The target was a 2Fe-2S ferredoxin-type domain-containing protein from Gammaproteobacteria.

Target sequence: MANRKLQMTLNGQAVGPVEVAEDLPMIDYLHEYQNLTGSRLGCGQGICHACVVIVDNPDGTSEEVRTCITGAHYFDGKKVRTIEGHAQRDENGDIRELNPIQQKFVDQFAFQCSYCAPGFVNAATVLVEKAQRQPIKRSELEQAIEDSLGHHICRCTGYVRYYSATRDVLDELGLVKEA

Starting minibinder sequence: HRFREYFKRRDPKALREYFEEFQKNPEEFDALFGPGNREEFKKKLKSLSDEEFFKMIQGFFALNYGDYPDFQ

Modelled complex:
Amino acid sequence: MANRKLQMTLNGQAVGPVEVAEDLPMIDYLHEYQNLTGSRLGCGQGICHACVVIVDNPDGTSEEVRTCITGAHYFDGKKVRTIEGHAQRDENGDIRELNPIQQKFVDQFAFQCSYCAPGFVNAATVLVEKAQRQPIKRSELEQAIEDSLGHHICRCTGYVRYYSATRDVLDELGLVKEA
Amino acid sequence: HRFREYFKRRDPKALREYFEEFQKNPEEFDALFGPGNREEFKKKLKSLSDEEFFKMIQGFFALNYGDYPDFQ
Repeated sequence: MANRKLQMTLNGQAVGPVEVAEDLPMIDYLHEYQNLTGSRLGCGQGICHACVVIVDNPDGTSEEVRTCITGAHYFDGKKVRTIEGHAQRDENGDIRELNPIQQKFVDQFAFQCSYCAPGFVNAATVLVEKAQRQPIKRSELEQAIEDSLGHHICRCTGYVRYYSATRDVLDELGLVKEA
Repeated sequence: HRFREYFKRRDPKALREYFEEFQKNPEEFDALFGPGNREEFKKKLKSLSDEEFFKMIQGFFALNYGDYPDFQ
């Protein structure tokens, strides 16, 4: 089994290089090498999306990647955000500000099961950031939210609140155009 | 933080009692939960059941720290 150097920008911080197995799943890298436990191992088969992280592309777009079925070396040289990186923190790690989705989920008590919440926050964050580049037509809003959140599985019936909180953020930030 | 033991043993009442005391220190509270959240938190302490409060704290830590026991 071969090891290979792995490095990336993780939540804005350069990490590595470190030698890790070529077949190490990204979820195991996050948990075991970085002690970042917010990405959740749900099904382990890429179905539930609890494990997703955000990869930021050089062109300014972002995508979700399921870490349970994707090897850590796929992320070599990439910019990655996990749930732990959304809040703005000072040098001591103290929270200075939550991102709008996090704040809304807290304000509206959107989650019933905390296991699925990080995946929904990541999906909604990607949607909000996409809408900041191109506002969403009102007529397309519900489909856009469904396309973003609809693959995420919530076993505790909290997902309705995730949808409403996401809609409220998009509206409150002026990211929905009426025409 | 010491509250993690209450998560591990799933003791919602003990967790609420811990945070009832913890929120009395605004500086430590804001460091953990972010500035501007303490007043709403105090309202939730009064209005939520022990189980609802437990889930709220569990969810907040899921969203920001990742280091919490799974409720399942």

All structures and effects on binding described here were predicted by computer, and none was measured at the bench.

## Mutant 1: positions 39, 57 and 58

Glu39Lys in the binder's fourth helix, with Ile57Met and Gln58Lys in its fifth, lowered predicted affinity. Of the original residues, only Gln58 had reached the target, grazing its Ser114. The mutant could not be placed reliably on the target, so the cause remained unclear, and the starting sequence stayed as the working design.

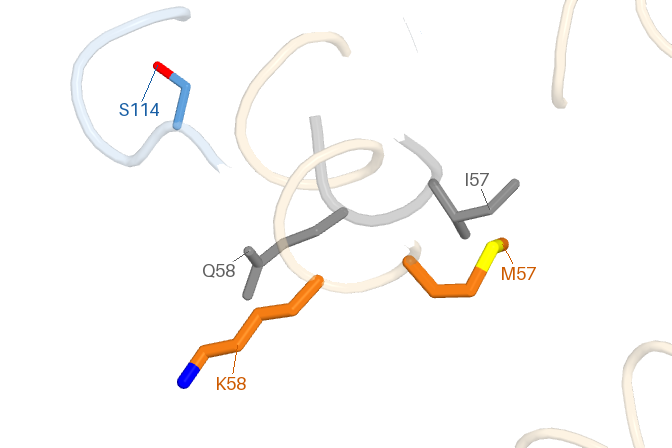
Gln58Lys and Ile57Met with target Ser114, showing old side chains in gray, new ones in orange and the target residue in blue. In every panel, a dashed line is a polar contact in that particular model; the text follows the consensus of the predictions, so the two can differ.

## Mutant 2: positions 62, 64 and 69

Predicted affinity rose with Ala62Ser and Asn64Val in helix 5 and Pro69Arg in the following loop. Where alanine had made only glancing contact, the hydroxyl of Ser62 hydrogen-bonded to target Arg40 and the backbone of target Ser114. Val64 gave up asparagine's contacts with target Arg89, Ile95 and Gln102 for nonpolar packing against target Leu98, while Arg69 just reached target His31. Serine's new bonds plausibly helped, although no change was tested alone. This mutant became the working design.

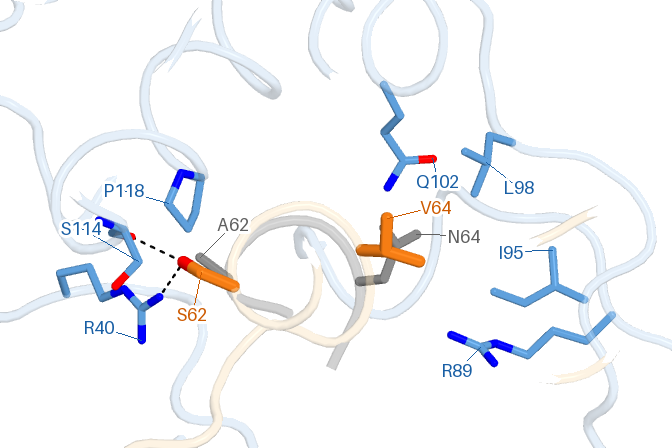
Asn64Val and Ala62Ser among target Arg40, Ile95, Leu98, Gln102 and Ser114.

## Mutant 3: positions 34 and 65

Two loop changes, Gly34Ile and Tyr65His, sent predicted affinity sharply down and were discarded. Gly34 had brushed target Ile95, and Tyr65 had rested against target Arg89 and Ile95. No dependable complex emerged to show whether a stiffer loop or a smaller, more polar ring was responsible.

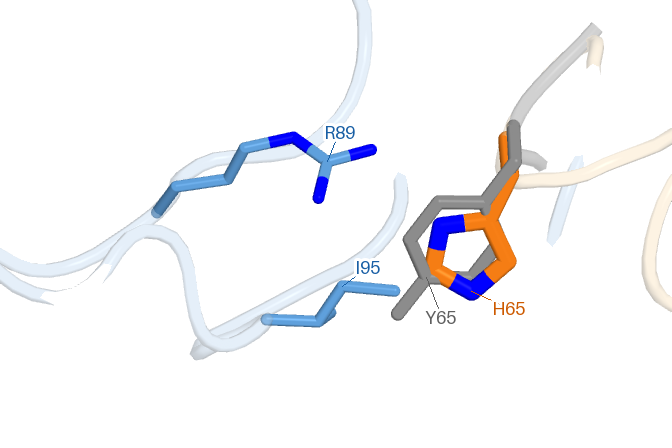
Tyr65His beside target Arg89 and Ile95.

## Mutant 4: positions 35, 65 and 67

The loop changes Pro35Arg, Tyr65Leu and Asp67His brought a large fall in predicted affinity and were not kept. Pro35 had lain against target Arg96, so arginine there may have met charge repulsion. The mutant also lacked the Tyr65 ring and the aspartate that had hydrogen-bonded to target Thr37, but its own position on the target was too uncertain to interpret.

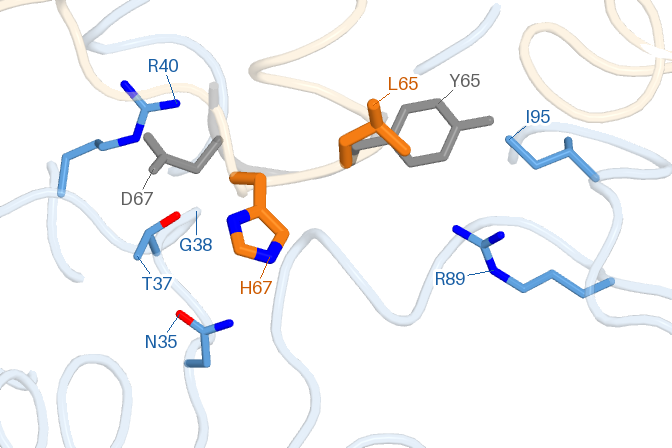
Tyr65Leu and Asp67His with target Thr37, Arg40, Arg89 and Ile95.

## Mutant 5: positions 44 and 58

Lys44Arg in helix 4 and Gln58Leu in helix 5 raised predicted affinity, and both were carried forward. Lysine had only skimmed target Phe109, whereas Arg44 hydrogen-bonded to the target backbone at Val106 and Asp107. A guanidinium group has several donors and can bridge neighboring carbonyls, which may explain the gain. Leu58 stayed marginal, near target Cys113 and Ser114, and binder Asp70 acquired a hydrogen bond to target Thr37.

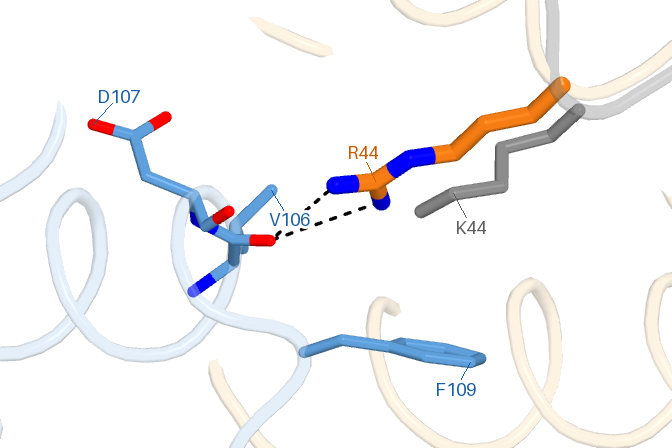
Lys44Arg with target Val106, Asp107 and Phe109.

## Mutant 6: positions 31, 56 and 58

With Ala31Leu in helix 3 and Met56Ile and Leu58Asp in helix 5, predicted affinity fell steeply. Leu31 still met target Asp94 but lost alanine's backbone-to-backbone hydrogen bond with target Ile95, perhaps because its bulk held the chains apart. Ile56 preserved the contact with target Phe109. Asp58 gained a hydrogen bond to target Ser114, though this may not have repaid the cost of stripping water from a carboxylate. The working design stood.

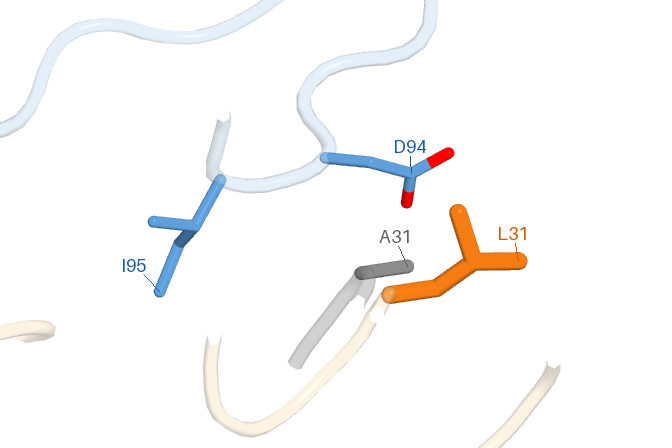
Ala31Leu next to target Asp94 and Ile95.

## Mutant 7: positions 5, 62 and 64

Glu5Tyr in helix 1, combined with the helix 5 reversions Ser62Ala and Val64Asn, greatly reduced predicted affinity. The mutant had no trustworthy bound structure and was dropped. Since Glu5 had made no lasting target contact, the likelier causes were the loss of serine's bond to target Arg40 or of valine's packing against target Leu98.

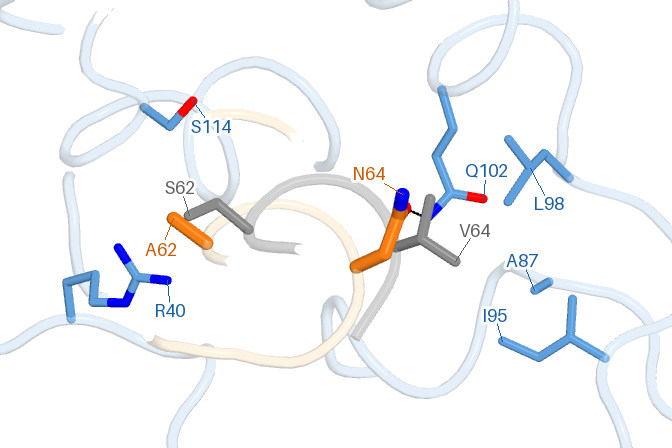
Val64Asn and Ser62Ala with target Arg40, Ile95, Leu98 and Ser114.

## Mutant 8: positions 31 and 44

Ala31Lys in helix 3 and Arg44Tyr in helix 4 left predicted affinity far below that of the working design, which was retained. Lysine added bulk where alanine had sat close to target Asp94 and Ile95, and tyrosine was unlikely to reproduce arginine's bonds to the target backbone. Either could have mattered, but the binding geometry was unresolved.

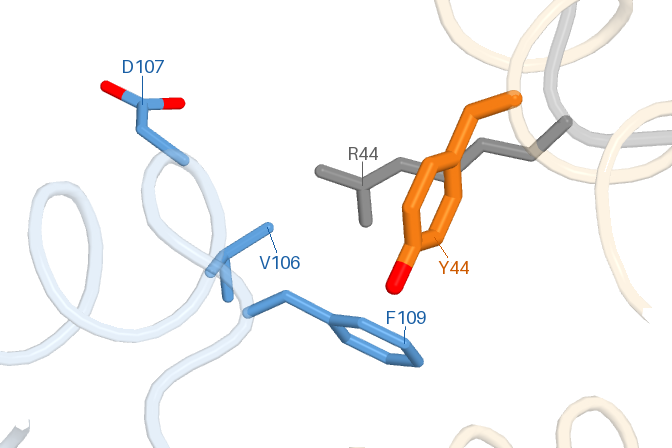
Arg44Tyr, overlaid on the working design's pose, with target Val106, Asp107 and Phe109.

## Mutant 9: positions 56 and 59

Met56Phe and Gly59Leu, about a turn apart in helix 5, produced a rise in predicted affinity and were adopted. Methionine had leaned on target Phe109. Now Phe56 met target Val106, while Leu59 reached target Phe109 and Gln112. Binder Arg44 added a bond to the backbone of target Phe109, and binder Asp67 lost its salt bridge to target Arg40. Fuller coverage of the nonpolar patch may have outweighed such losses.

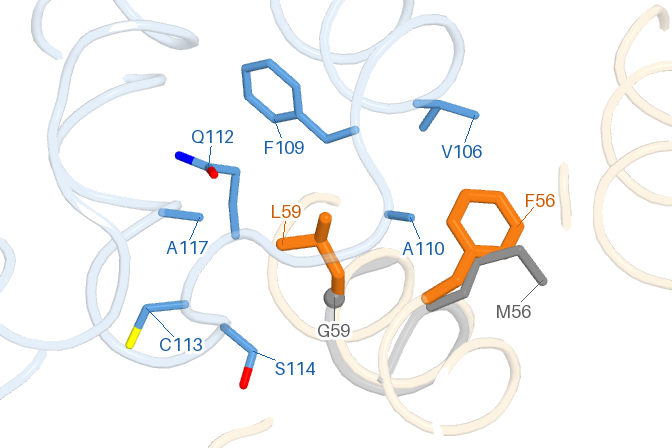
Gly59Leu and Met56Phe with target Val106, Phe109 and Gln112.

## Mutant 10: positions 55 and 66

Predicted affinity dropped heavily with Lys55Arg in helix 5 and Gly66His in the loop beyond, and neither was kept. Position 55 was peripheral in both forms. Gly66, however, had hydrogen-bonded through its backbone to target Thr37, Gly38 and Arg40, and histidine traded these bonds for contact with target Glu84. Glycine permits backbone angles and close approaches that other residues resist, and this loop probably relied on that freedom.

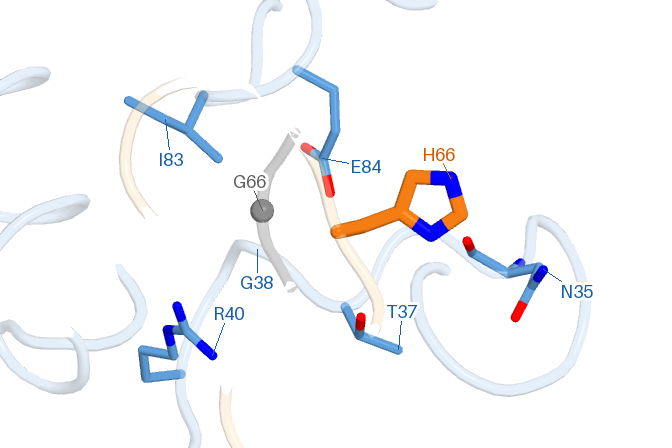
Gly66His among target Thr37, Gly38, Arg40 and Glu84.

## Mutant 11: positions 65 and 67

Tyr65Gly and Asp67Gly, in the same loop, lifted predicted affinity and entered the working design. Tyrosine's packing against target Arg89 and Ile95 disappeared, as did the backbone bond from position 67 to target Arg40, and both glycines made only light contact. Binder Val64 shifted from target Leu98 to Ile95, and binder Leu48 met target Phe111. The local contacts did not explain the gain, though a more pliable loop may have let the rest settle better.

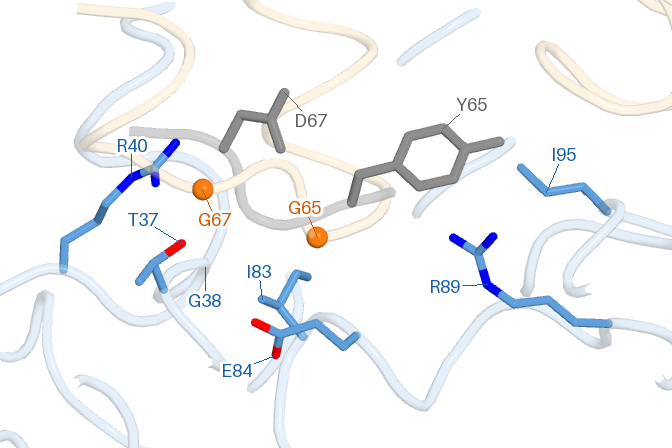
Tyr65Gly and Asp67Gly with target Thr37, Arg40, Arg89 and Ile95.

## Mutant 12: positions 37, 48, 56 and 62

Asn37Gln in helix 4, Leu48Ala in the next loop, and Phe56Tyr and Ser62Arg in helix 5 together caused a steep fall in predicted affinity. Gln37 kept the bond to target Gln103, Ala48 still met target Phe111, and position 56 remained loosely engaged. Arg62 contacted target Ser114 and Tyr115 but put a positive charge beside target Arg40, serine's former partner. Repulsion was a plausible cause, as was the lost backbone bond between binder Ala31 and target Ile95. The mutant was set aside.

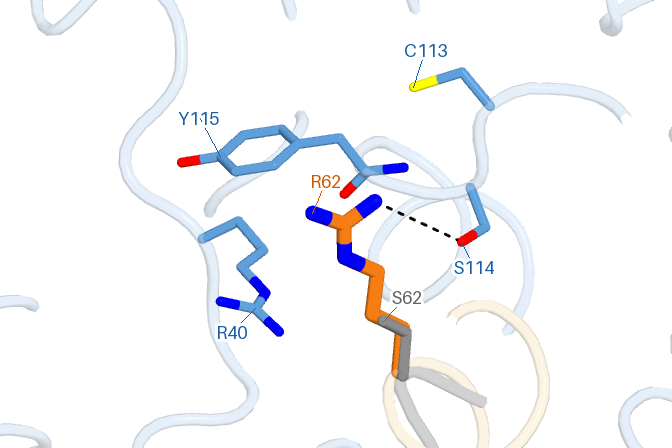
Ser62Arg with target Arg40, Ser114 and Tyr115.

## Mutant 13: positions 20, 57, 58 and 59

When Glu20Leu in helix 2 accompanied Ile57Leu, Leu58Met and Leu59Gly in helix 5, predicted affinity rose, and all four were kept. Positions 20 and 57 had no stable target contact, Met58 eased away from target Ser114, and Gly59 gave up leucine's packing against target Phe109 and Gln112. Binder Arg44 and Leu48 now lay against that phenylalanine, and binder Phe56 against target Val106, although Arg44 lost some bonds to the target backbone. Neighbors may thus have compensated for Leu59, whose introduction and removal had each accompanied a gain.

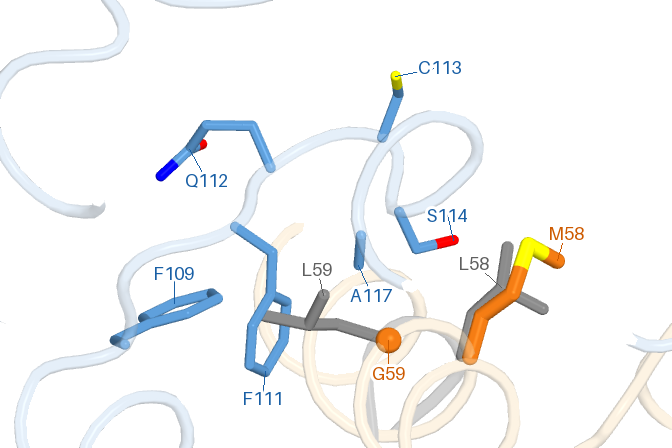
Leu59Gly and Leu58Met with target Phe109, Phe111, Gln112 and Ser114.

## Mutant 14: positions 42 and 43

Lys42Leu and Lys43Arg in helix 4 cut predicted affinity severely and were rejected. Neither position engaged the target steadily before or after, so direct contacts offered no explanation. The helix may have shifted, since binder Arg44 lost its bond to the backbone of target Asp107 and binder Leu48 left target Phe109.

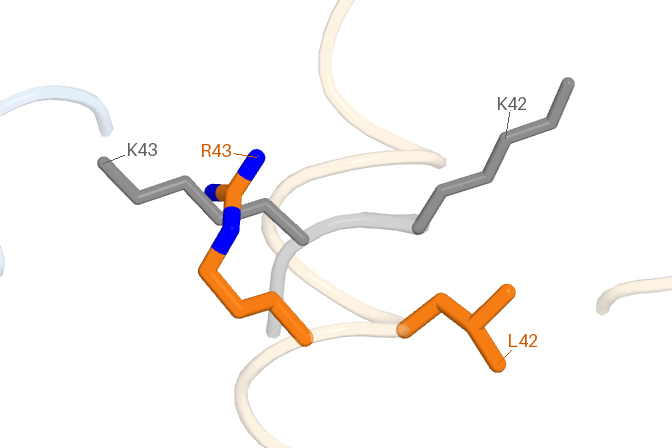
Lys42Leu and Lys43Arg, with no target residue near enough to draw.

## Mutant 15: positions 66 and 68

The loop changes Gly66Ile and Tyr68Ile lowered predicted affinity, leaving the working design in place. Ile66 lost glycine's backbone bond to target Arg40, as histidine had. Tyr68 had lain against target His31 and Thr37 and hydrogen-bonded to target Glu32, whereas Ile68, lacking both ring and hydroxyl, met target Arg40 and Tyr115. Nonpolar contact seemed a poor substitute on this polar surface.

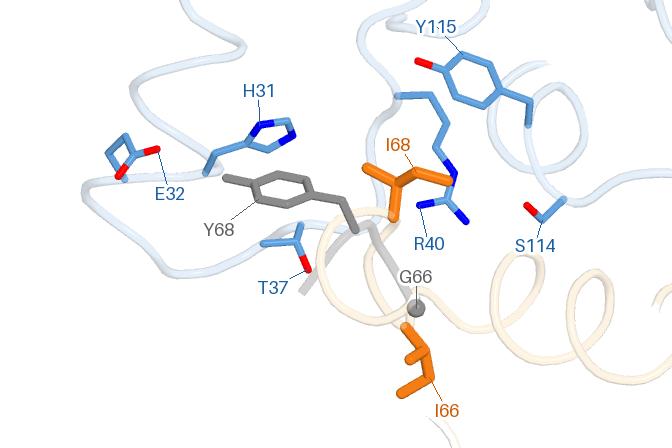
Tyr68Ile and Gly66Ile with target His31, Glu32, Thr37, Arg40 and Tyr115.

## Mutant 16: positions 44, 62, 64 and 65

Arg44Lys, Ser62Ala, Val64Asn and Gly65Tyr restored starting residues in helices 4 and 5 and the following loop, and predicted affinity plunged. No credible complex was obtained, and the changes were abandoned. They removed side chains that had bonded to target Asp107, Arg40 and Ser114 and packed against target Ile95. As in mutant 7, the result suggested that Ser62, Val64 or both mattered, without isolating either.

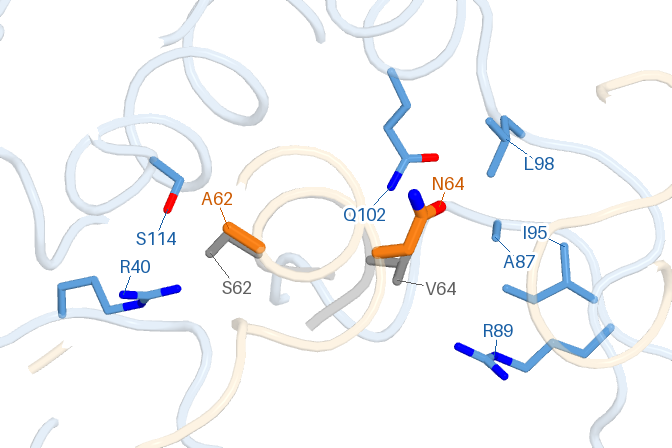
Val64Asn and Ser62Ala with target Arg40, Arg89, Ile95 and Ser114.

## What the predictions favored

Mutant 13 was the best design, with a confidently modelled interface and a predicted affinity far above that of the starting binder.

Final sequence: HRFREYFKRRDPKALREYFLEFQKNPEEFDALFGPGNREEFKKRLKSLSDEEFFKFLMGFFSLVGGGYRDFQ

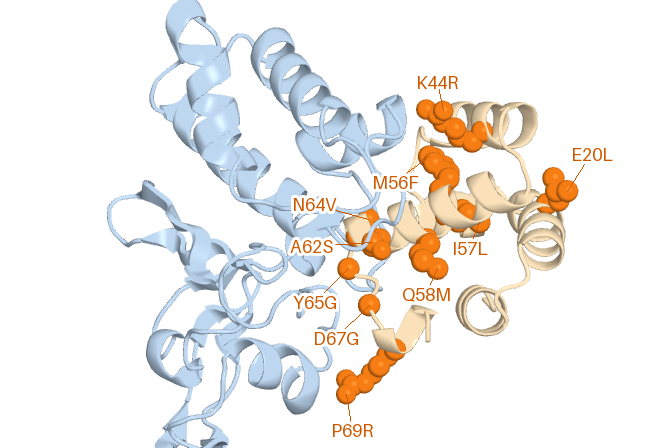
The final complex, with the target in pale blue, the binder in pale orange and side chains that differ from the start as orange spheres.

The predictions favored a nonpolar core, in which binder Leu48, Phe56, Phe60 and Leu63 covered target Phe105, Val106, Phe109 and Phe111, and binder Val64 met target Ile95. Phe60 and Leu63 were never varied, so their role was inferred from contacts alone.

Around that core, they favored well-fitted polar groups: arginine at 44 against the backbone of target Asp107, and a small hydroxyl at 62 between target Arg40 and Ser114. Small residues at 31 and 66 let the binder's backbone form its own hydrogen bonds. Beyond the glycines at 65 to 67, binder Tyr68 and Arg69 offered target Glu32 a hydrogen bond and a salt bridge.

Features to avoid appeared to be bulk at 31 or 66, positive charge at 62 and, less certainly, charge at 58. Because every mutant carried several changes, these preferences remained inferences, strongest where different replacements at one position pointed the same way.